# Changes to a nanobody directed at a NifU family protein

A methionine on one of the target's helices lay at the heart of the site, where several side chains of the starting nanobody converged. The target was a NifU family protein from Hyphomicrobiales. All structures and outcomes below were computed, not measured.

Target sequence: MSGLSFDIAASGTDDAPAPDARQVLEALDEVRRRIRAHAGDIEVVSISADREVTLAFTGTCVACPAQAMTVGAAVLPAVEKLAGVRTVSVQGMTVSPASVRRIRAMFG

Starting nanobody: QVQLVESGGGLVQPRGSLRLSCAASGFTGPPYFMSWYRQAPGKEREMVSTILLYLGITNYSDSVKGRFTISRDNAKNTVYLHMNSLKPEDTAVYYCNAFSEDAEPWGQGTQVTVSS

Co-folded model of the target and the binder:
């Protein structure tokens, strides 16, 4: 089971309590609408006491570029707005973290 | 061989319009995004607009927002820059760039000249 981890720089502090799954899904509401158009979805696998949010792609993803684009340009920017998240791990990715970071820089 | 070819540049009057095209070929997998940059004489190359392929998310520099529109034609593997309300400050060589898992090619550029 492969996953990629990304540090979150929201507010520059991690004093806030970790979010629950509902808060994460609400932050991702717009993102999820976009990826459902491609017969996919994203779910919250876990949220740790260390403020790590673990997400997984579900459903059928037609192309690997859609995952990198979705994480870099939509998921990570949306989660950065939440308090209490230090890292985001995404399971089921088949693309390099470097590509996700480059997309994040360009669109995030 | 991965290749980007720009076209559509030329001489245009202020407040005029122009459409640039960037035709892509030779990619083994589709690029993540394609972008337009420009470089005026004596200045650094700067981002103009970029489009995230498949999701259609776009970004624009502040200097072109509301005047330029980037778009893609999936059937033609081509990205366009629709430039409206052109100003002399838009005079530059315009370059197409793509970012994919394995390559980040540049086109050779197309000249846009806006003169009164």
């Amino acid at each position: 089971m492969s996953g990629l981890s990304f540090d979150i720089a929201a507010s520059g502090t991690d004093d806030a309590p970790a979010p629950d799954a509902r808060q994460v899904l609400e932050a991702l509401d717009e993102v999820r609408r976009r990826i459902r158009a491609h017969a996919g979805d994203i779910e919250v696998v876990s949220i740790s006491a260390d403020r790590e949010v673990t997400l997984a792609f579900t459903g059928t993803c037609v192309a690997c570029p859609a995952q990198a684009m979705t994480v870099g340009a939509a998921v990570l920017p949306a989660v950065e707005k939440l308090a209490g998240v230090r890292t985001v791990s995404v399971q089921g990715m088949t693309v390099s973290p470097a590509s996700v970071r480059r997309i994040r820089a360009m669109f995030g | 061989q991965v290749q980007l070819v720009e076209s559509g540049g030329g001489l245009v009057q202020p407040r005029g319009s122009l459409r640039l095209s960037c035709a892509a070929s030779g990619f083994t997998g589709p690029p993540y995004f394609m972008s337009w940059y420009r470089q005026a004489p004596g200045k650094e190359r700067e981002m103009v607009s970029t489009i995230l392929l498949y999701l259609g998310i776009t970004n624009y520099s502040d200097s072109v927002k509301g005047r330029f529109t980037i778009s893609r034609d999936n059937a033609k593997n081509t990205v366009y820059l629709h430039m409206n309300s052109l100003k002399p400050e838009d005079t530059a060589v315009y370059y197409c760039n793509a970012f994919s898992e394995d390559a980040e090619p540049w086109g050779q550029g197309t000249q846009v000249t806006v003169s009164s």

Numbering runs sequentially along each chain rather than by an antibody scheme. The nanobody's CDR1 and CDR2 met that methionine, target Met69, and a nonpolar patch around target Met106 and Phe107, while CDR3 made polar contacts nearby. Each trial changed the incumbent, the best design up to that point. All changed residues belong to the binder.

## I51R and N59Y

In CDR2, Ile51 grazed target Phe107, and Asn59 hydrogen-bonded to the target's Met106 backbone. Compared with the incumbent, the binder carrying I51R and N59Y showed a large loss of predicted affinity. No reliable pose emerged. Losing the hydrogen bond or disturbing the loop with a charge could each have contributed.

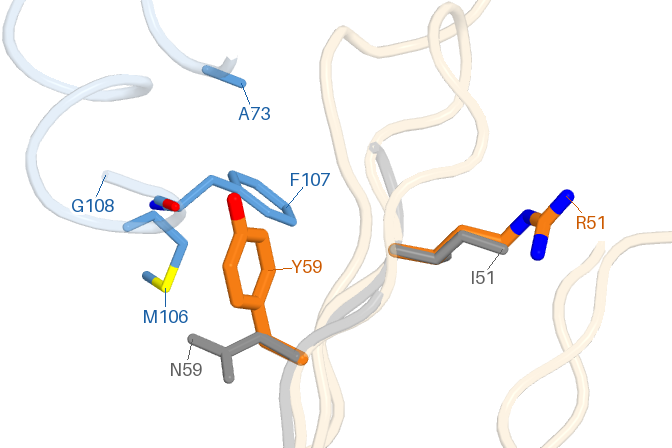
N59Y and I51R laid onto the earlier pose near target Met106 and Phe107, with old side chains gray, new ones orange and target residues blue. Each close-up shows one of several predicted models, with close polar atoms joined by dashes; the text goes by what most predictions agree on, which may be fewer bonds.

## L55W and F99G

Leu55 in CDR2 rested against target Met69, and Phe99 in CDR3 against target Ser99 and Arg102. The binder with L55W and F99G was predicted to underperform the incumbent badly. Its placement was uncertain. Tryptophan may have crowded the site, and glycine left no side chain for packing.

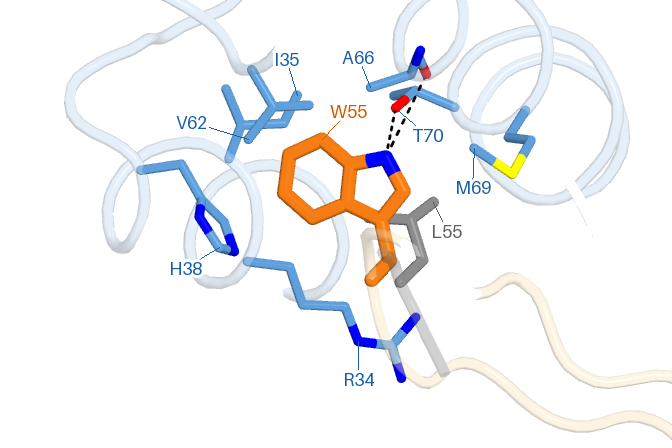
L55W beside target Arg34, His38, Met69 and Thr70.

## T50S and I57F

In CDR2, Thr50 contacted target Met106 and Phe107, and Ile57 contacted target Arg34 and Phe107. The computation marked T50S with I57F as probably a better binder, and it became the incumbent. Ser50 kept both contacts, Phe57 lay against target Arg34 and Ala73, and binder Asn59 now touched target Phe107. The pair may have let the loop settle more closely on the patch.

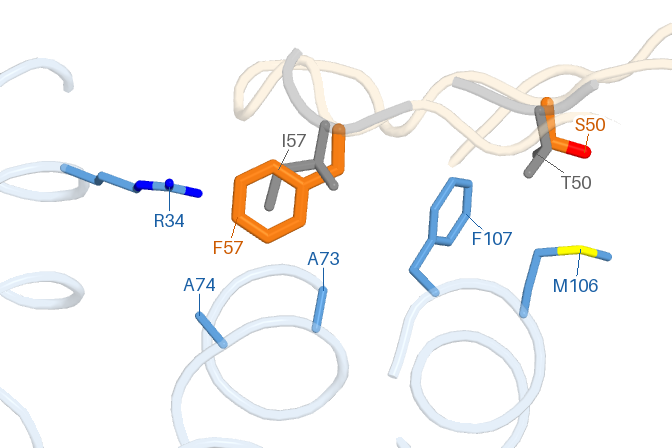
I57F and T50S with target Arg34, Ala73, Met106 and Phe107.

## L52Y and F99I

Leu52 in CDR2 bridged target Met69 and Phe107, while Phe99 lay on target Ser99 and Arg102. The modelled grip of the L52Y and F99I variant was much looser than before. Tyr52 hydrogen-bonded to target Ala66 and Thr70, and Ile99 met target Met106. However, the pose shifted, pulling binder Tyr32 off target Ala68, Ser99 and Ile103. The new bonds apparently did not repay the lost packing.

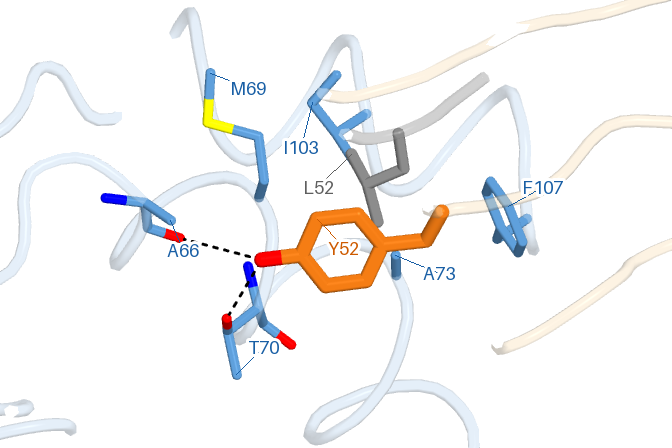
L52Y among target Ala66, Met69, Thr70 and Phe107.

## L52E and E104K

Leu52 sat between target Met69 and Phe107, and Glu104 in CDR3 formed a salt bridge with target Arg102. The predicted result of L52E with E104K was a large loss in binding. No dependable pose was found. Both changes were plausibly costly, one placing a charge among nonpolar groups and the other setting like charges together.

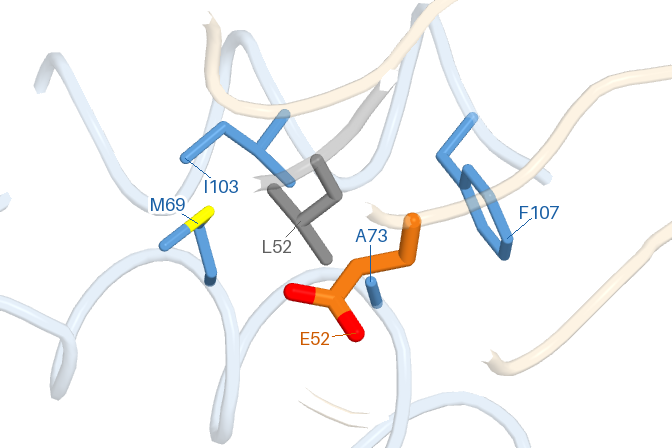
L52E near target Met69, Ala73, Ile103 and Phe107.

## Y54Q and L55H

Tyr54 in CDR2 touched target Pro65 and Met69, and Leu55 also touched Met69. Relative to the incumbent, Y54Q with L55H lowered the computed affinity. Both new residues still reached Met69, and His55 hydrogen-bonded to target Thr70, but Gln54 lost Pro65. The polar pair probably covered this surface less well.

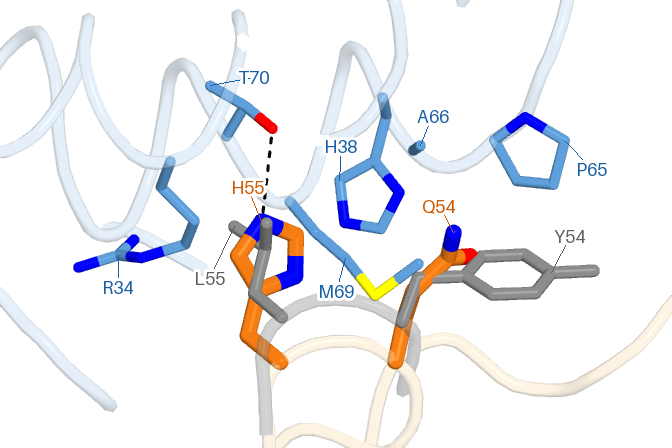
L55H and Y54Q beside target Pro65, Met69 and Thr70.

## Y32R and T58N

Tyr32 in CDR1 nestled among target Pro65, Ala68, Met69, Ser99 and Ile103, whereas Thr58 in CDR2 only brushed target Phe107. The binder with Y32R and T58N fell far behind the incumbent in predicted binding. It had no trustworthy pose. Putting a charge in place of the well-packed ring was the likelier cause, though it was not tested alone.

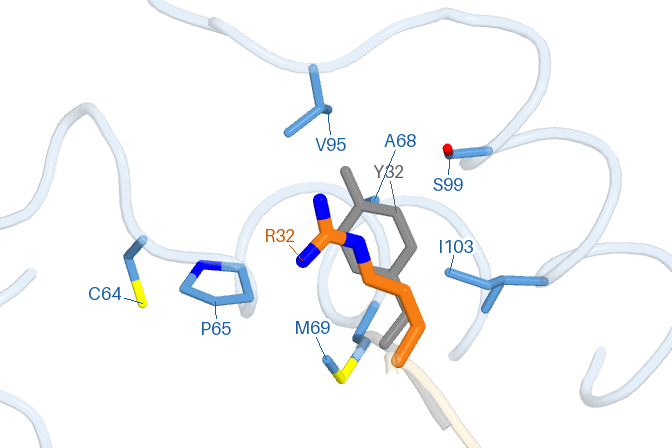
Y32R among target Pro65, Ala68, Met69 and Ile103.

## L53P and Y54F

Leu53 in CDR2 barely reached target Met69, while Tyr54 contacted both it and target Pro65. L53P with Y54F was predicted to be a weaker binder. Pro53 stayed marginal, and Phe54 kept only Met69. Either the proline's backbone constraint or the missing hydroxyl may have repositioned the ring.

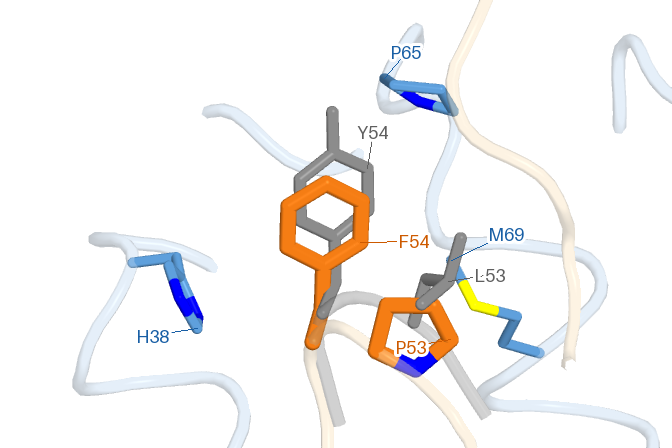
Y54F and L53P near target His38, Pro65 and Met69.

## P30S and L55P

Pro30 in CDR1 lay against target Pro65, and Leu55 against target Met69. The P30S and L55P variant had a tighter predicted grip and became the incumbent. Ser30 made no steady contact, while Pro55 met target Arg34. Binder Tyr54 now lay on target His38, Ala66 and Met69. Proline may have favored a loop shape that seated this ring better, although P30S could also have contributed.

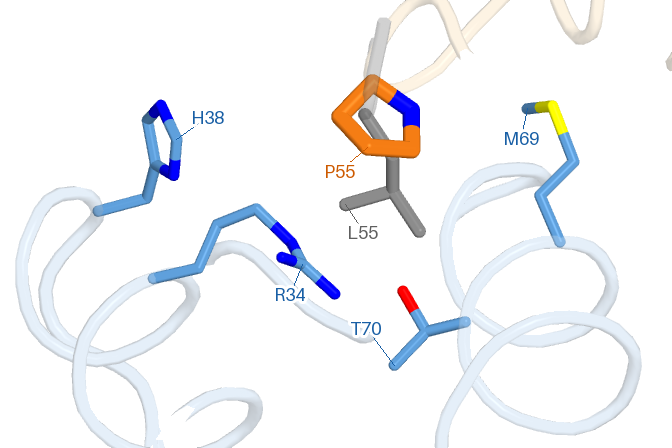
L55P beside target Arg34, His38, Met69 and Thr70.

## L52I and Y54R

Leu52 contacted target Met69 and Phe107, and Tyr54 covered target His38, Ala66 and Met69. For L52I with Y54R, the prediction was a steep loss in binding. The pose could not be assigned with confidence. Isoleucine branches closer to the backbone and may have fitted poorly, while arginine brought positive charge toward target Arg34.

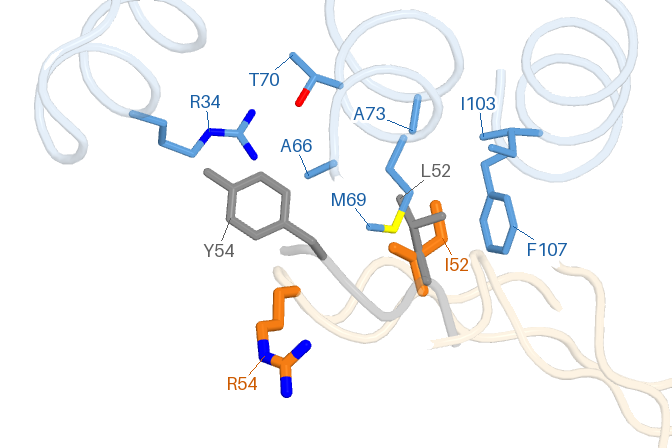
L52I and Y54R near target Arg34, Met69 and Phe107.

## L53P and F57I

Leu53 skimmed target Met69, and Phe57 rested on target Arg34 and Ala73. Against the incumbent, the binder carrying L53P and F57I lost predicted affinity. Pro53 packed against Met69, and Ile57 moved to target Phe107. Both trials containing L53P lost ground, hinting that proline was unsuitable there, but neither isolated it.

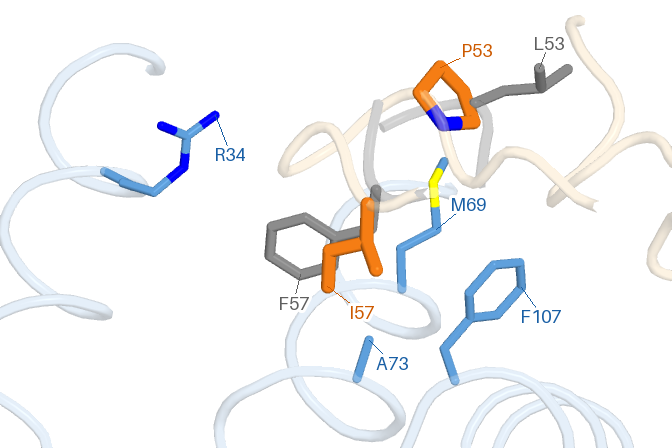
F57I and L53P with target Arg34, Met69, Ala73 and Phe107.

## F57W and E104W

Phe57 touched target Arg34 and Ala73, and Glu104 paired with target Arg102. The binder with F57W and E104W was expected to bind far more weakly than the incumbent. No clear pose resulted. Trp104 could not form the salt bridge, and Trp57 may have been too bulky.

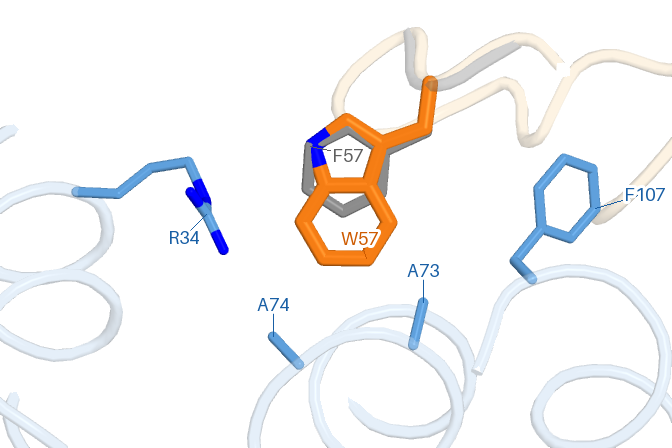
F57W laid onto the earlier pose near target Arg34, Ala73 and Phe107.

## F33E and Y54F

Phe33 in CDR1 was surrounded by target Arg102, Ile103, Met106 and Phe107, while Tyr54 lay on target His38, Ala66 and Met69. The model rated F33E with Y54F as probably a much worse binder. It lacked a credible pose. Burying glutamate in a largely nonpolar pocket was probably the greater penalty, despite the nearby arginine.

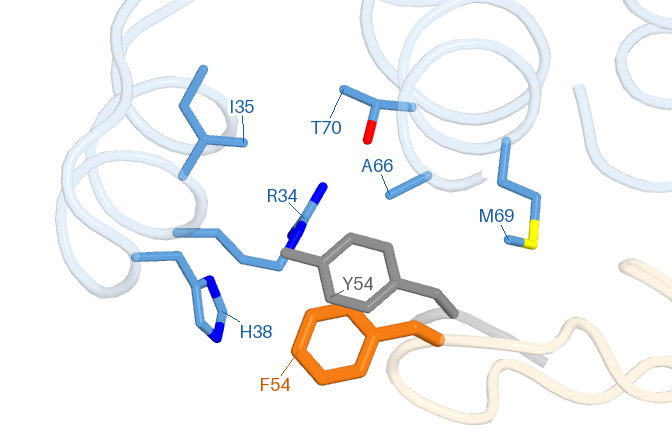
Y54F laid onto the earlier pose near target His38, Ala66 and Met69.

## Y32F and Y54R

Tyr32 contacted target Ala68, Met69, Ser99 and Ile103, and Tyr54 contacted target His38, Ala66 and Met69. The computed hold of the Y32F and Y54R variant was far looser than before. Phe32 preserved its contacts, but Arg54 kept only Met69, and binder Pro55 left target Arg34. This pointed to position 54, without clearing Y32F.

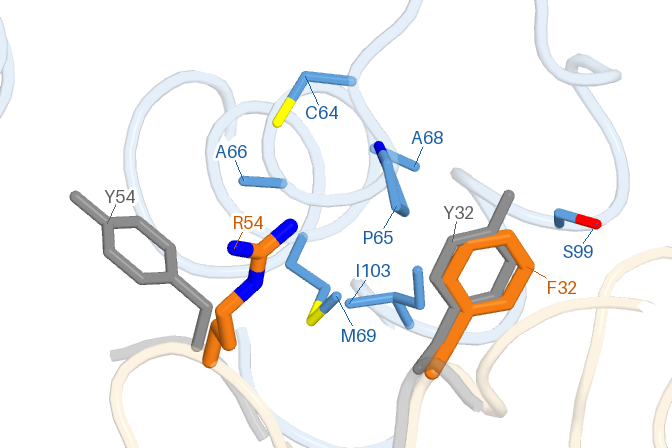
Y32F and Y54R with target Ala66, Ala68, Met69 and Ile103.

## Y32F and Y54K

The same two tyrosines, both flanking target Met69, were changed again. The predicted outcome for Y32F with Y54K was a large loss in binding. Phe32 added target Val95, while Lys54 gave up target His38 and Ala66. A flexible, positive side chain again seemed a poor substitute for the ring, though the missing hydroxyl at 32 remained a possible cause.

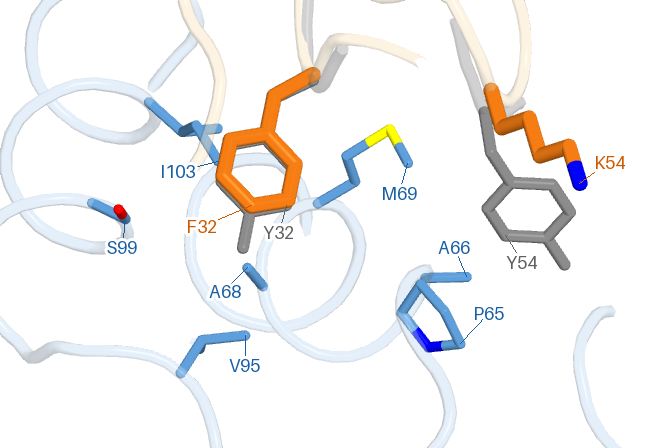
Y32F and Y54K with target Ala66, Met69, Val95 and Ile103.

## Y54F and E101P

Tyr54 lay on target His38, Ala66 and Met69. Glu101 in CDR3 touched target Val95 and hydrogen-bonded to target Ser96 and Ser99. Compared with the incumbent, Y54F with E101P reduced the modelled affinity. Phe54 retained its contacts, whereas Pro101 made no lasting ones, so the lost hydrogen bonds were the likelier explanation.

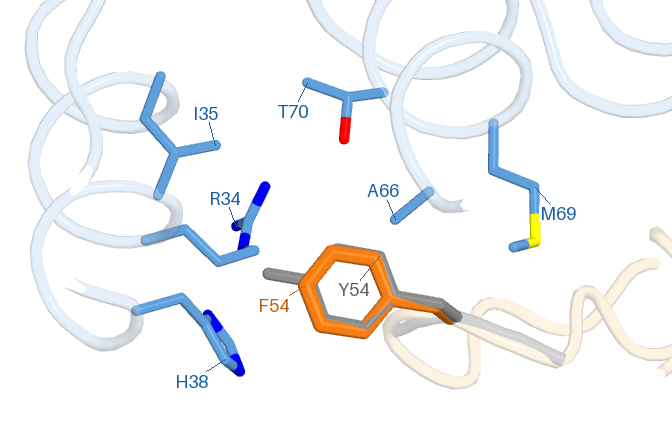
Y54F beside target His38, Ala66 and Met69.

## Y32H and N59S

Tyr32 packed among target Ala68, Met69, Ser99 and Ile103, while Asn59 bonded to the target's Met106 backbone and touched Phe107. The binder with Y32H and N59S was predicted to trail the incumbent by a wide margin. Ser59 preserved both interactions, but His32 reached only target Val95 and Ile103. Binder Tyr54 and Pro55 also lost target Met69 and Arg34, respectively. The smaller, more polar ring probably anchored the binder less well.

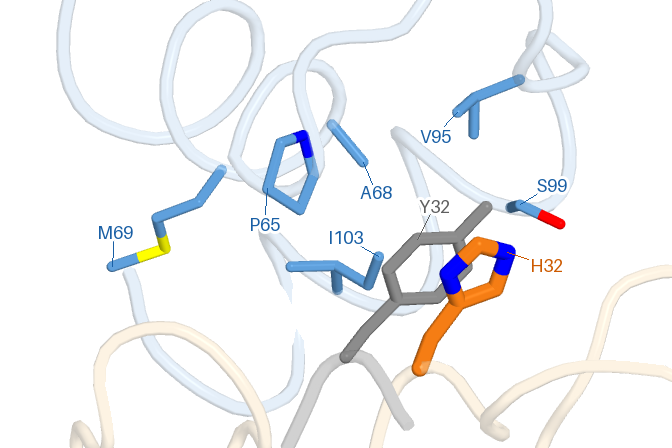
Y32H among target Ala68, Met69, Val95 and Ile103.

## L53W and F57N

Leu53 made glancing contact with target Met69, and Phe57 lay against target Arg34 and Ala73. The prediction marked L53W with F57N as probably a better binder, and it became the incumbent. Trp53 hardly touched Met69, and Asn57 only brushed target Ala73 and Phe107, although binder Tyr54 now also reached Arg34. These contacts did not readily explain the gain.

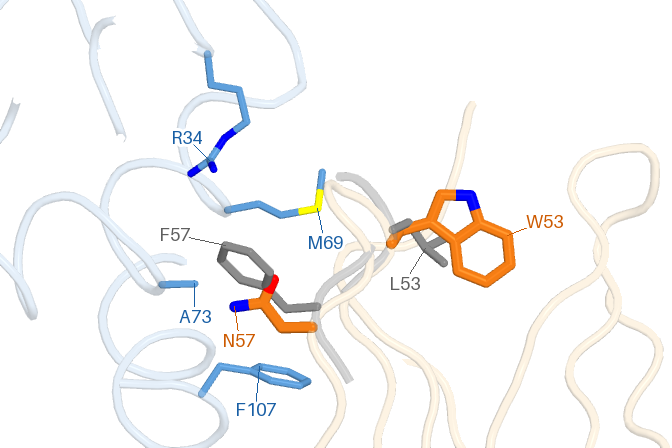
F57N and L53W near target Arg34, Met69, Ala73 and Phe107.

## The best design

The best design carried P30S, T50S, L53W, L55P and F57N, with Asn57 superseding the earlier I57F. It was predicted to bind far better than the starting nanobody, through a confidently modelled interface.

Final sequence: QVQLVESGGGLVQPRGSLRLSCAASGFTGSPYFMSWYRQAPGKEREMVSSILWYPGNTNYSDSVKGRFTISRDNAKNTVYLHMNSLKPEDTAVYYCNAFSEDAEPWGQGTQVTVSS

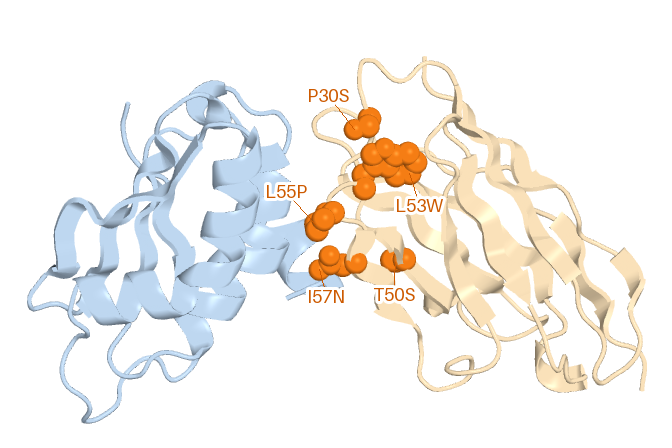
The whole final complex, with the target pale blue, the binder pale orange and side chains that differ from the start as orange spheres.

## What the target wants from a binder

The predictions favored a core of aromatic and nonpolar binder residues: Tyr32 between target Met69 and Ile103, Phe33 against target Met106 and Phe107, Leu52 bridging Met69 and Phe107, Tyr54 across target Arg34, His38, Ala66 and Met69, and Phe99 beside target Arg102. They favored polar partners around this core: binder Glu101 for target Ser96 and Ser99, Glu104 for Arg102, and a hydrogen-bond donor at 59 for the Met106 backbone.

Predicted gains came from changes around these anchors, including a small serine at binder position 50 and proline at 55. Position 57 did not require a ring, since both phenylalanine and asparagine appeared in improved designs. Because changes came in pairs, each single-residue preference remains an inference. With that caution, the predictions argued against charges at binder positions 32, 33, 52 and 54, proline at 53, removing either CDR3 glutamate, and gaining hydrogen bonds at the expense of core packing.